# Recognition of a mixed surface on adenylyl-sulfate kinase

A surface that mixes hydrophobic and charged side chains poses a double problem: a partner must cover the nonpolar groups while compensating any charges it takes out of water. One such site lies on adenylyl-sulfate kinase from Synechococcus sp., the target here for a 64-residue minibinder. All structures and binding effects described below were predicted by computation, not measured in a laboratory.

Target sequence: MGRRGVTVWFTGLSGAGKTTLSCGVAQQLQALGLPVEVLDGDLVRQHLSKELGFSRADRDENVRRIGFVAEMLTRHGVIVLVSAISPYRATRQEVRQQIGNFIEVFVDAPLEVCEQRDVKGLYRKARAGLIRHFTGIDDPYEPPEYPEVVCKTAEQSISECIDLVMQSLRSHGYLQ

Starting binder: DLVAILRRIIIAFKRENGIEASEENELRLYPKDGKLILVAILPDGKEIERAITEEQFMRLYRQQ

Predicted structure:
């Protein structure tokens, strides 16, 4: 079957809910029998991009590496779920253009909420100076201008946000 | 998932190069000149590099 692949790219601050949403969407797509692959930016850095730092150039290179794998899988009919801060608009736009079949999900939580969540203790370490170049603290995050989906995780339930992503996949014709 | 893809690539790399590659070896996977470049970093710091075609990558991916 020549099913269309697509990349669903979750962007947002650390602690905004990207991984929770991508995993929830993955579960629903898998329940439909669809071929799904999750590309987590933290895992990519940990296992495949260990030599890259946190300069703008290195962050962009990491996003480009994820985008290359996602583009290839998408061409082969896979639904690829990327969860990565991916802070810079220009590079997100670049990978969107390369991939073509693309849904951008802005996981929109205010910095204050992400800091209060502080799931991994990273914000506390960043505020204490133990981590430098932390997006949202000492490095910028550039929100998407025209995302297909906005998930406001401070105001909406995880279930509501998953439904929004699934509806976007459906309305763009990726589910049939 | 990415970990599953990494394991398949490690296994193929070991098979094709006669090297005792394991999940503990540091790996880098990045695009260059339209191909995926796999680099395995051995315990002594030696780097072994291999270009992987899209067809090879997808074959490994589908085997999981």
């Amino acid at each position: 079957m020549g099913r269309r692949g697509v990349t669903v790219w979750f962007t947002g601050l650390s602690g905004a809910g990207k991984t929770t949403l991508s995993c929830g969407v993955a579960q629903q797509l898998q329940a439909l029998g669809l071929p799904v692959e999750v590309l987590d930016g933290d895992l990519v850095r940990q296992h495949l991009s260990k030599e890259l730092g946190f300069s703008r150039a290195d962050r962009d290179e990491n996003v480009r590496r994820i985008g290359f794998v996602a583009e290839m899988l998408t061409r082969h009919g896979v639904i690829v779920l990327v969860s990565a801060i991916s802070p810079y608009r220009a590079t997100r736009q670049e990978v969107r253009q390369q991939i073509g079949n693309f849904i951008e999900v802005f996981v929109d939580a205010p910095l204050e909420v992400c800091e209060q969540r502080d799931v991994k203790g990273l914000y506390r370490k960043a505020r204490a100076g133990l981590i430098r170049h932390f997006t949202g603290i000492d490095d910028p995050y550039e929100p998407p201008e025209y995302p297909e989906v906005v998930c406001k995780t401070a105001e909406q339930s995880i279930s509501e946000c998953i439904d929004l992503v699934m509806q976007s996949l459906r309305s763009h014709g990726y589910l049939q | 998932d990415l970990v599953a893809i990494l394991r398949r690539i490690i296994i193929a790399f070991k098979r094709e190069n006669g090297i005792e590659a394991s999940e503990e070896n540091e790996l880098r996977l990045y695009p260059k000149d339209g191909k995926l470049i796999l680099v395995a970093i051995l315990p002594d710091g030696k780097e072994i590099e291999r270009a992987i075609t899209e067809e090879q990558f997808m074959r490994l991916y589908r085997q999981q």

In the starting model, the binder's two helices and first two strands covered target Leu39, Leu48, Phe68, Met72 and Leu73, and made polar contacts with target Glu37, Glu51, Arg75 and His76. Each variant was made from, and compared with, the best binder so far, called the template.

## The first strand and second helix

In Arg28His/Met58Leu/Arg62Ser, three contact residues changed. Binder Arg28 had formed a salt bridge with target Glu51, Met58 had rested on target Leu73 and His76, and Arg62 had hydrogen-bonded to that histidine. The prediction was that these changes likely disfavored complex formation. No reliable pose emerged, so the loss of polar partners was only a plausible cause.

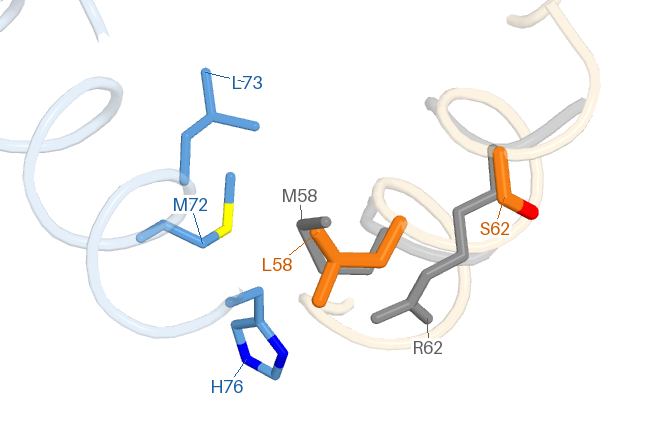
Met58Leu and Arg62Ser are shown near target Met72, Leu73 and His76, with old side chains gray, new ones orange and target residues blue. The close-ups each come from a single predicted structure, whose polar contacts are dashed; the description keeps to bonds found in a majority of the models.

Leu29Ile/Phe57Ala replaced a leucine lying against target Leu48 and a ring lying against target Met72. When introduced into the starting binder, the pair greatly impaired predicted binding. The complex could not be modelled with confidence. Removing the ring may have left a cavity, although the altered branching at position 29 could also have contributed.

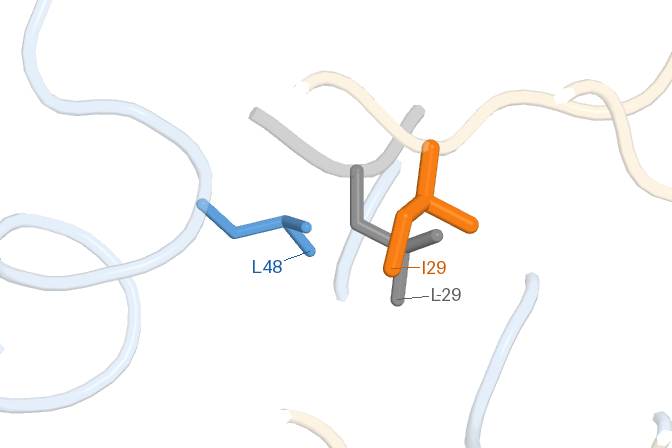
Leu29Ile is shown beside target Leu48.

## The contact face and the scaffold around it

Glu47Ile changed a residue of the binder's third strand that had no persistent target contact. The modelled interface was likely better than the template's, and the variant took its place. Isoleucine found no steady partner either, so the contacts did not explain the gain.

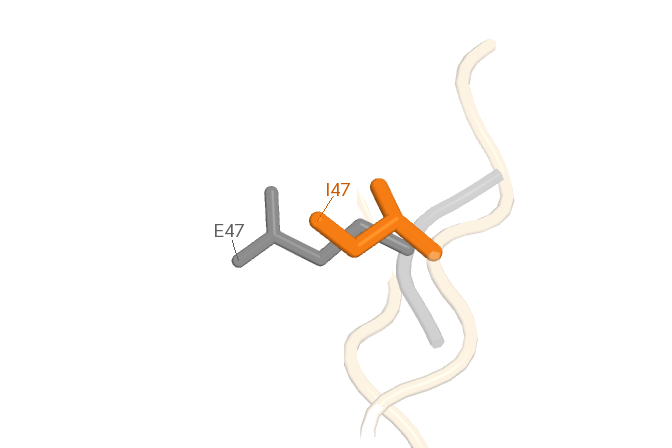
Glu47Ile is shown with no target residue near enough to draw.

Val3Gln/Met58Leu altered both binder helices, where Val3 had touched target His47 and Leu48, and Met58 target Leu73 and His76. According to the prediction, this variant bound far worse than the template. It had no dependable pose. A polar amide may have suited the valine's site poorly, or leucine may have lacked methionine's reach.

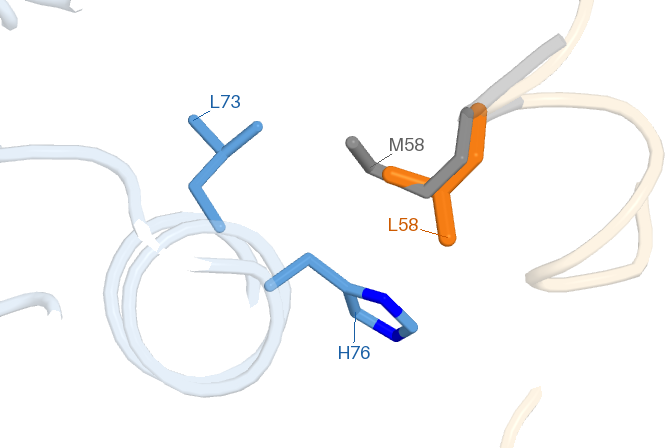
Met58Leu is shown with target Leu73 and His76.

Pro43Lys/Ile47Glu replaced a loop proline and restored the binder's original glutamate, at positions without steady target contacts. The pair slightly strengthened predicted binding and was carried forward. Neither new residue engaged the target. Elsewhere, binder Leu6 met target His47, while binder Leu29 lost a backbone hydrogen bond to target Leu48, an exchange that offered no clear explanation.

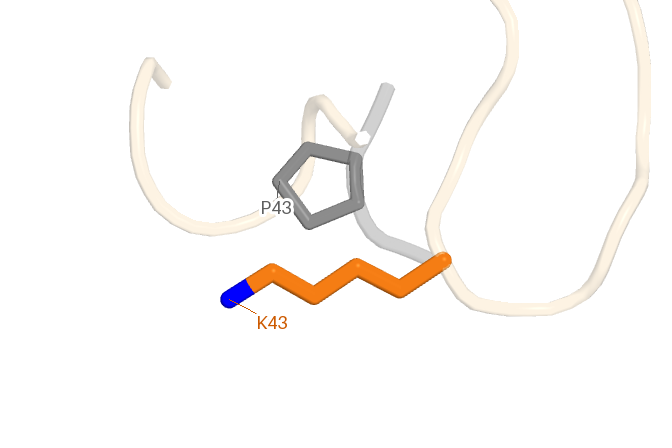
Pro43Lys is shown with the old binder laid onto the new pose and no target residue nearby.

Pro31Arg changed a first-strand residue that had sat against target Arg65 and Phe68. Computed binding deteriorated relative to the template. The arginine still touched Phe68 but lay near target Arg75, and the pose shifted, drawing binder Leu29 off target Leu48 while adding a few contacts elsewhere. Repulsion between like charges was a likely cause, perhaps compounded by the loss of proline's rigidity.

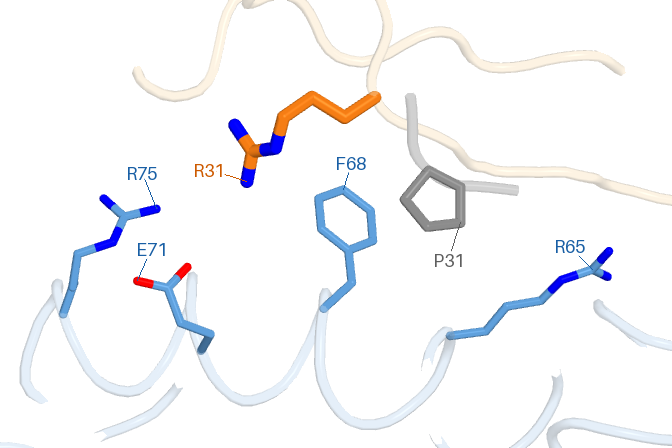
Pro31Arg is shown among target Arg65, Phe68, Glu71 and Arg75.

Ile19Val/Glu20Asp/Glu47Ile involved two loop residues and the third strand, none in regular contact with the target. In the model, the combination likely favored complex formation, and it became the template. The new side chains also lacked partners, but the backbone hydrogen bond between binder Leu29 and target Leu48 returned. Binder Leu2 also reached Leu48, and the backbone of binder Asp1 bonded to target Glu37. The benefit was presumably indirect.

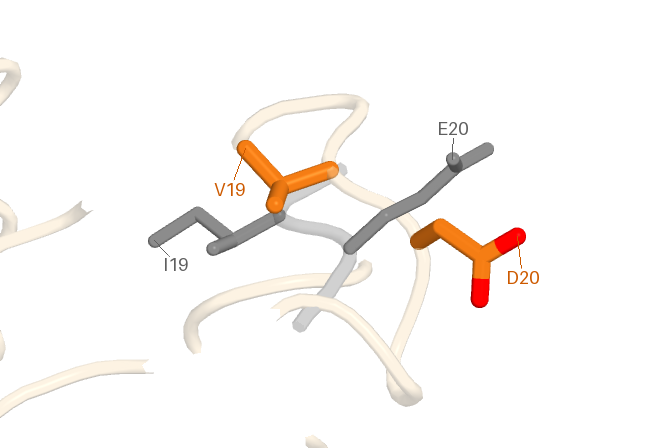
Ile19Val and Glu20Asp are shown with the old binder laid onto the new pose and no target residue in range.

## The strands and the Lys50–Glu51 loop of the target

Arg28Tyr/Leu38Phe replaced the salt-bridge partner of target Glu51 and a second-strand leucine with no stable target contact. Once introduced, these changes severely impaired predicted binding. The tyrosine lay against target Lys50, the phenylalanine gained no partner, and the contacts of the binder's first helix rearranged. Losing the charge pair probably mattered, though the larger ring at position 38 might also have strained the fold.

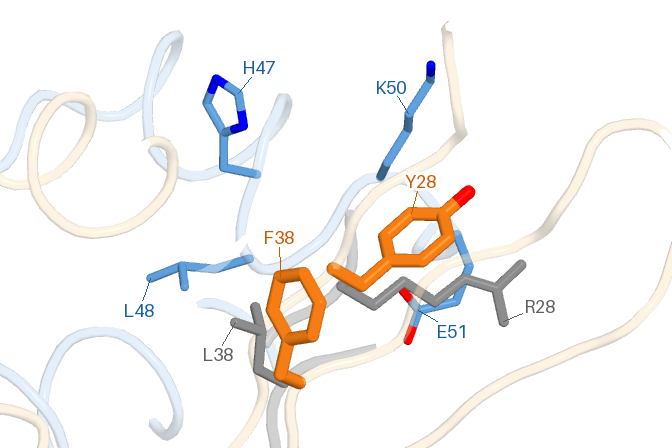
Arg28Tyr and Leu38Phe are shown with target His47, Leu48, Lys50 and Glu51.

In Glu26Tyr/Leu36Trp/Met58Ser, the old glutamate had touched target Lys50 near the like-charged Glu51. The leucine had covered target Phe68 and Met72, and the methionine target Leu73 and His76. The computed interface was likely far worse than the template's. No trustworthy pose was found, but crowding by tryptophan and lost packing at serine were both reasonable suspects.

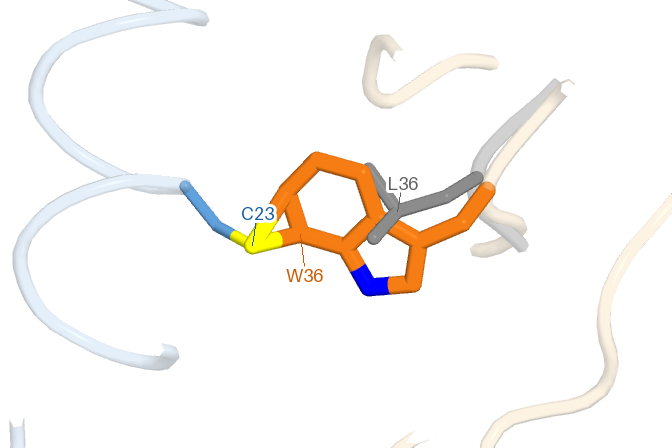
Leu36Trp is shown near target Cys23, with the old binder laid onto the new pose.

## The first helix and the sheet

Lys14Phe changed a first-helix residue that had made no lasting contact with the target. According to the prediction, this variant bound far better than the template, which it replaced. The phenylalanine had no steady target contact either, but the binder's N-terminus rearranged. Binder Leu2 gained a backbone-to-backbone hydrogen bond with target Val38 and packed against target Glu37 and Leu73. The backbones of binder Asp1 and Leu2 gave up their bonds to Glu37, and the charge of Asp1 no longer lay near that glutamate. The ring may have acted by changing how the helix sat within the binder.

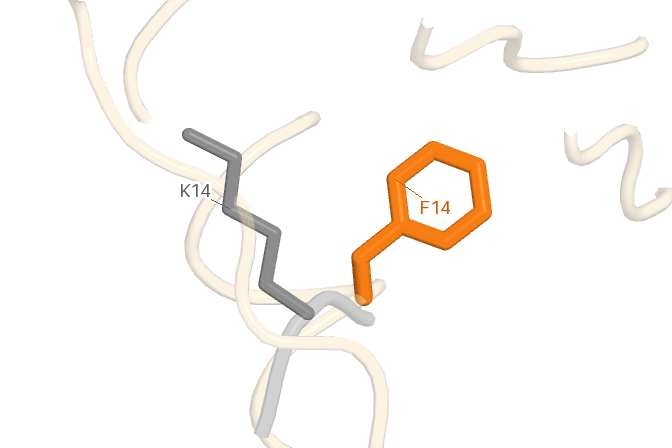
Lys14Phe is shown with the old binder laid onto the new pose and no target residue close by.

Ile47Glu, now made alone, again altered a binder position without a regular target partner. It left predicted binding essentially unchanged, and the template kept isoleucine. Glutamate formed no steady contact, and the earlier advantage of isoleucine appeared to depend on the surrounding sequence.

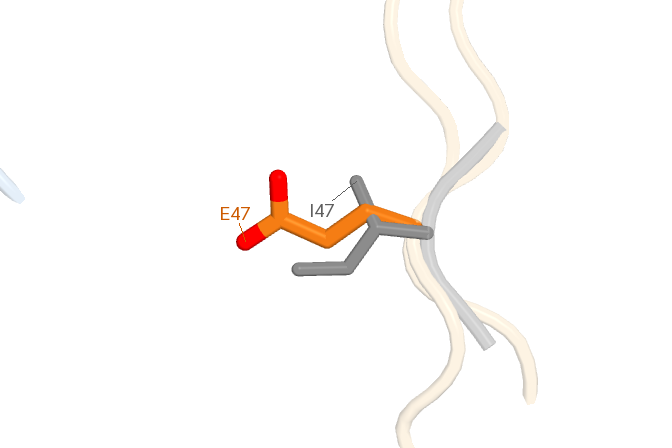
Ile47Glu is shown with no target residue close enough to include.

Ile5Asn/Leu36Asp replaced an isoleucine that had grazed target Glu37 and a leucine resting on target Phe68. Modelled binding deteriorated against the template. Asparagine still only brushed Glu37, while aspartate kept little contact with Phe68, although binder Ile37 now met target Phe68 and Met72. A short carboxylate was probably poor cover for an aromatic ring, but that change was not isolated.

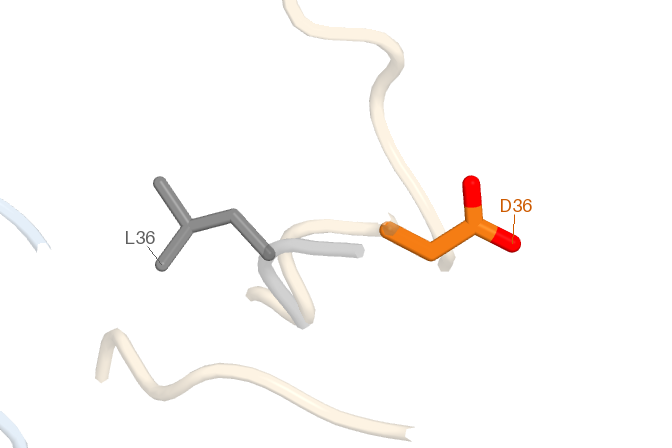
Leu36Asp is shown with the old binder laid onto the new pose and no target residue drawn.

Glu23Asp/Lys32Glu/Ile47Glu affected binder residues with no sustained target contacts. By computation, it likely left complex formation unaffected, and it was not retained. The new residues found no partners, and binder Leu29 lost contact with target Val69. Extra negative charge seemed tolerable at these positions.

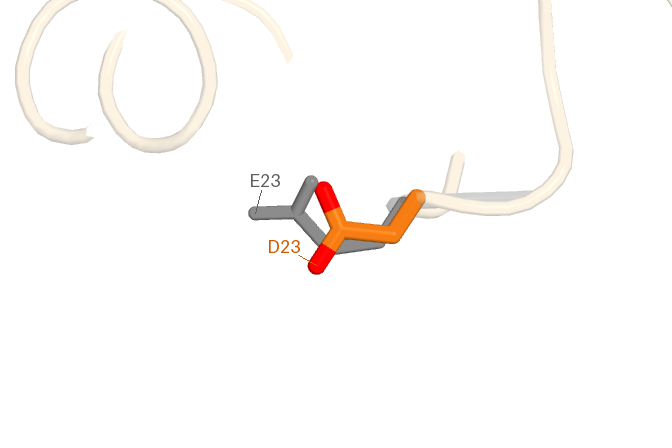
Glu23Asp is shown without any neighboring target residue.

In Ile5Lys/Tyr30Trp, the isoleucine had scarcely reached target Glu37, and the tyrosine had lain against target Arg65. When introduced, the pair had no appreciable effect on predicted binding, so the template stood. Lysine formed a salt bridge with Glu37, and tryptophan preserved the Arg65 contact. The new charge pair may have repaid little more than its cost in desolvation.

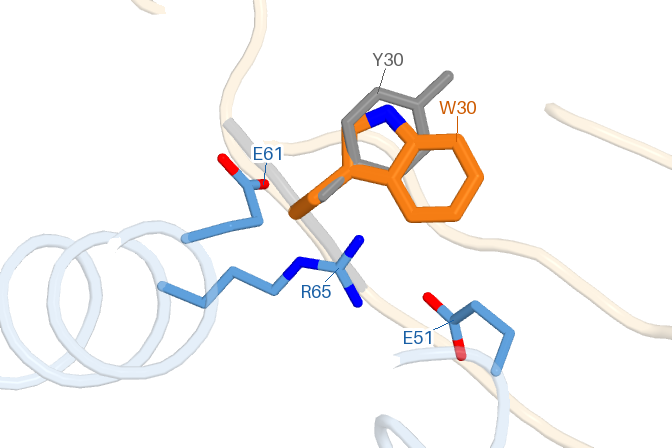
Tyr30Trp is shown with target Glu51, Glu61 and Arg65.

## The second helix over target Met72

Ile47Pro/Glu54Ser changed the non-contacting strand position and a glutamate that had touched target Met72, paired with target Arg75 and hydrogen-bonded to target His76. The predicted interface was likely about equal to that of the template, which was kept. Proline made no steady contact, while serine hydrogen-bonded to Arg75. Binder Leu36 and Phe57 gained contacts with target Met72 and Leu73, respectively, perhaps offsetting the lost salt bridge.

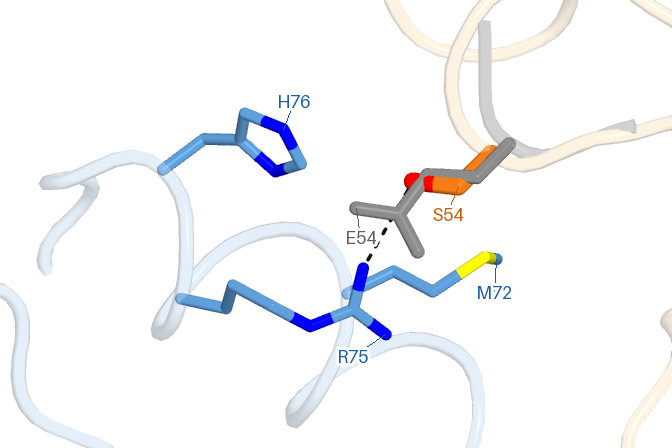
Glu54Ser is shown with target Met72, Arg75 and His76.

Phe57Asn replaced only the ring that had rested on target Met72. According to the prediction, the variant bound far worse than the template. No convincing pose remained. Like the earlier variant carrying alanine here, it suggested a need for a large nonpolar side chain, whether to cover the methionine or to support the binder's own fold.

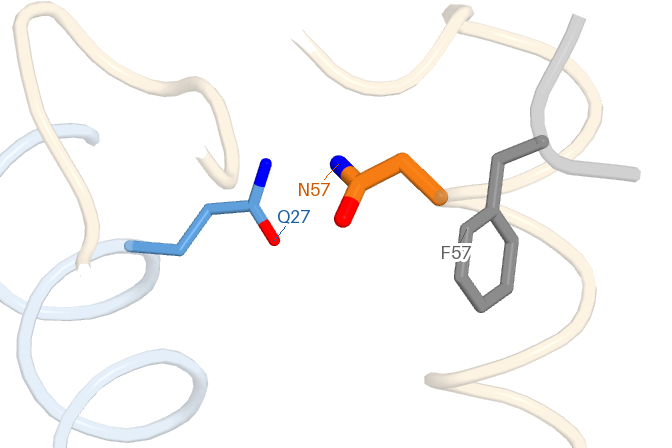
Phe57Asn is shown near target Gln27, with the old binder laid onto the new pose.

## The interface as a whole

The best design carried Lys14Phe/Ile19Val/Glu20Asp/Pro43Lys/Glu47Ile. It was predicted to bind far better than the starting binder, and its interface was modelled with confidence.

Final binder: DLVAILRRIIIAFFRENGVDASEENELRLYPKDGKLILVAILKDGKIIERAITEEQFMRLYRQQ

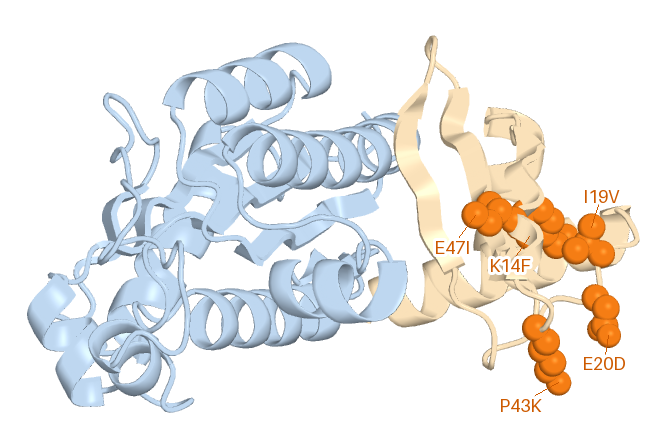
The final complex is shown with the target pale blue, the binder pale orange and the side chains that differ from the start as orange spheres.

None of the retained changes made steady contact with the target, so the predictions favored preserving the contact face while adjusting the scaffold, most clearly through Lys14Phe. That face was largely nonpolar. Binder Leu2, Val3, Leu6 and Leu29 supplied aliphatic cover for target residues including Leu39, Leu43, Leu48 and Val69. Binder Pro31 and Leu36 met target Phe68, while binder Phe57, Met58 and Tyr61 covered target Met72, Leu73 and Val78. Polar links joined binder Arg7 to the backbone of target His47, Arg28 to target Glu51, Tyr61 to target Glu37 and Arg62 to target His76.

On the evidence of single changes, the predictions favored a large hydrophobic residue at binder position 57 and proline over arginine at 31. Less certainly, because the changes came in groups, they favored valine at 3, arginine at 28, leucine at 36 and methionine at 58. They tolerated lysine at 5, tryptophan at 30 and serine at 54 in the combinations tried. They argued against placing small or polar side chains over the target's hydrophobic patch, and against bringing positive charge close to target Arg75.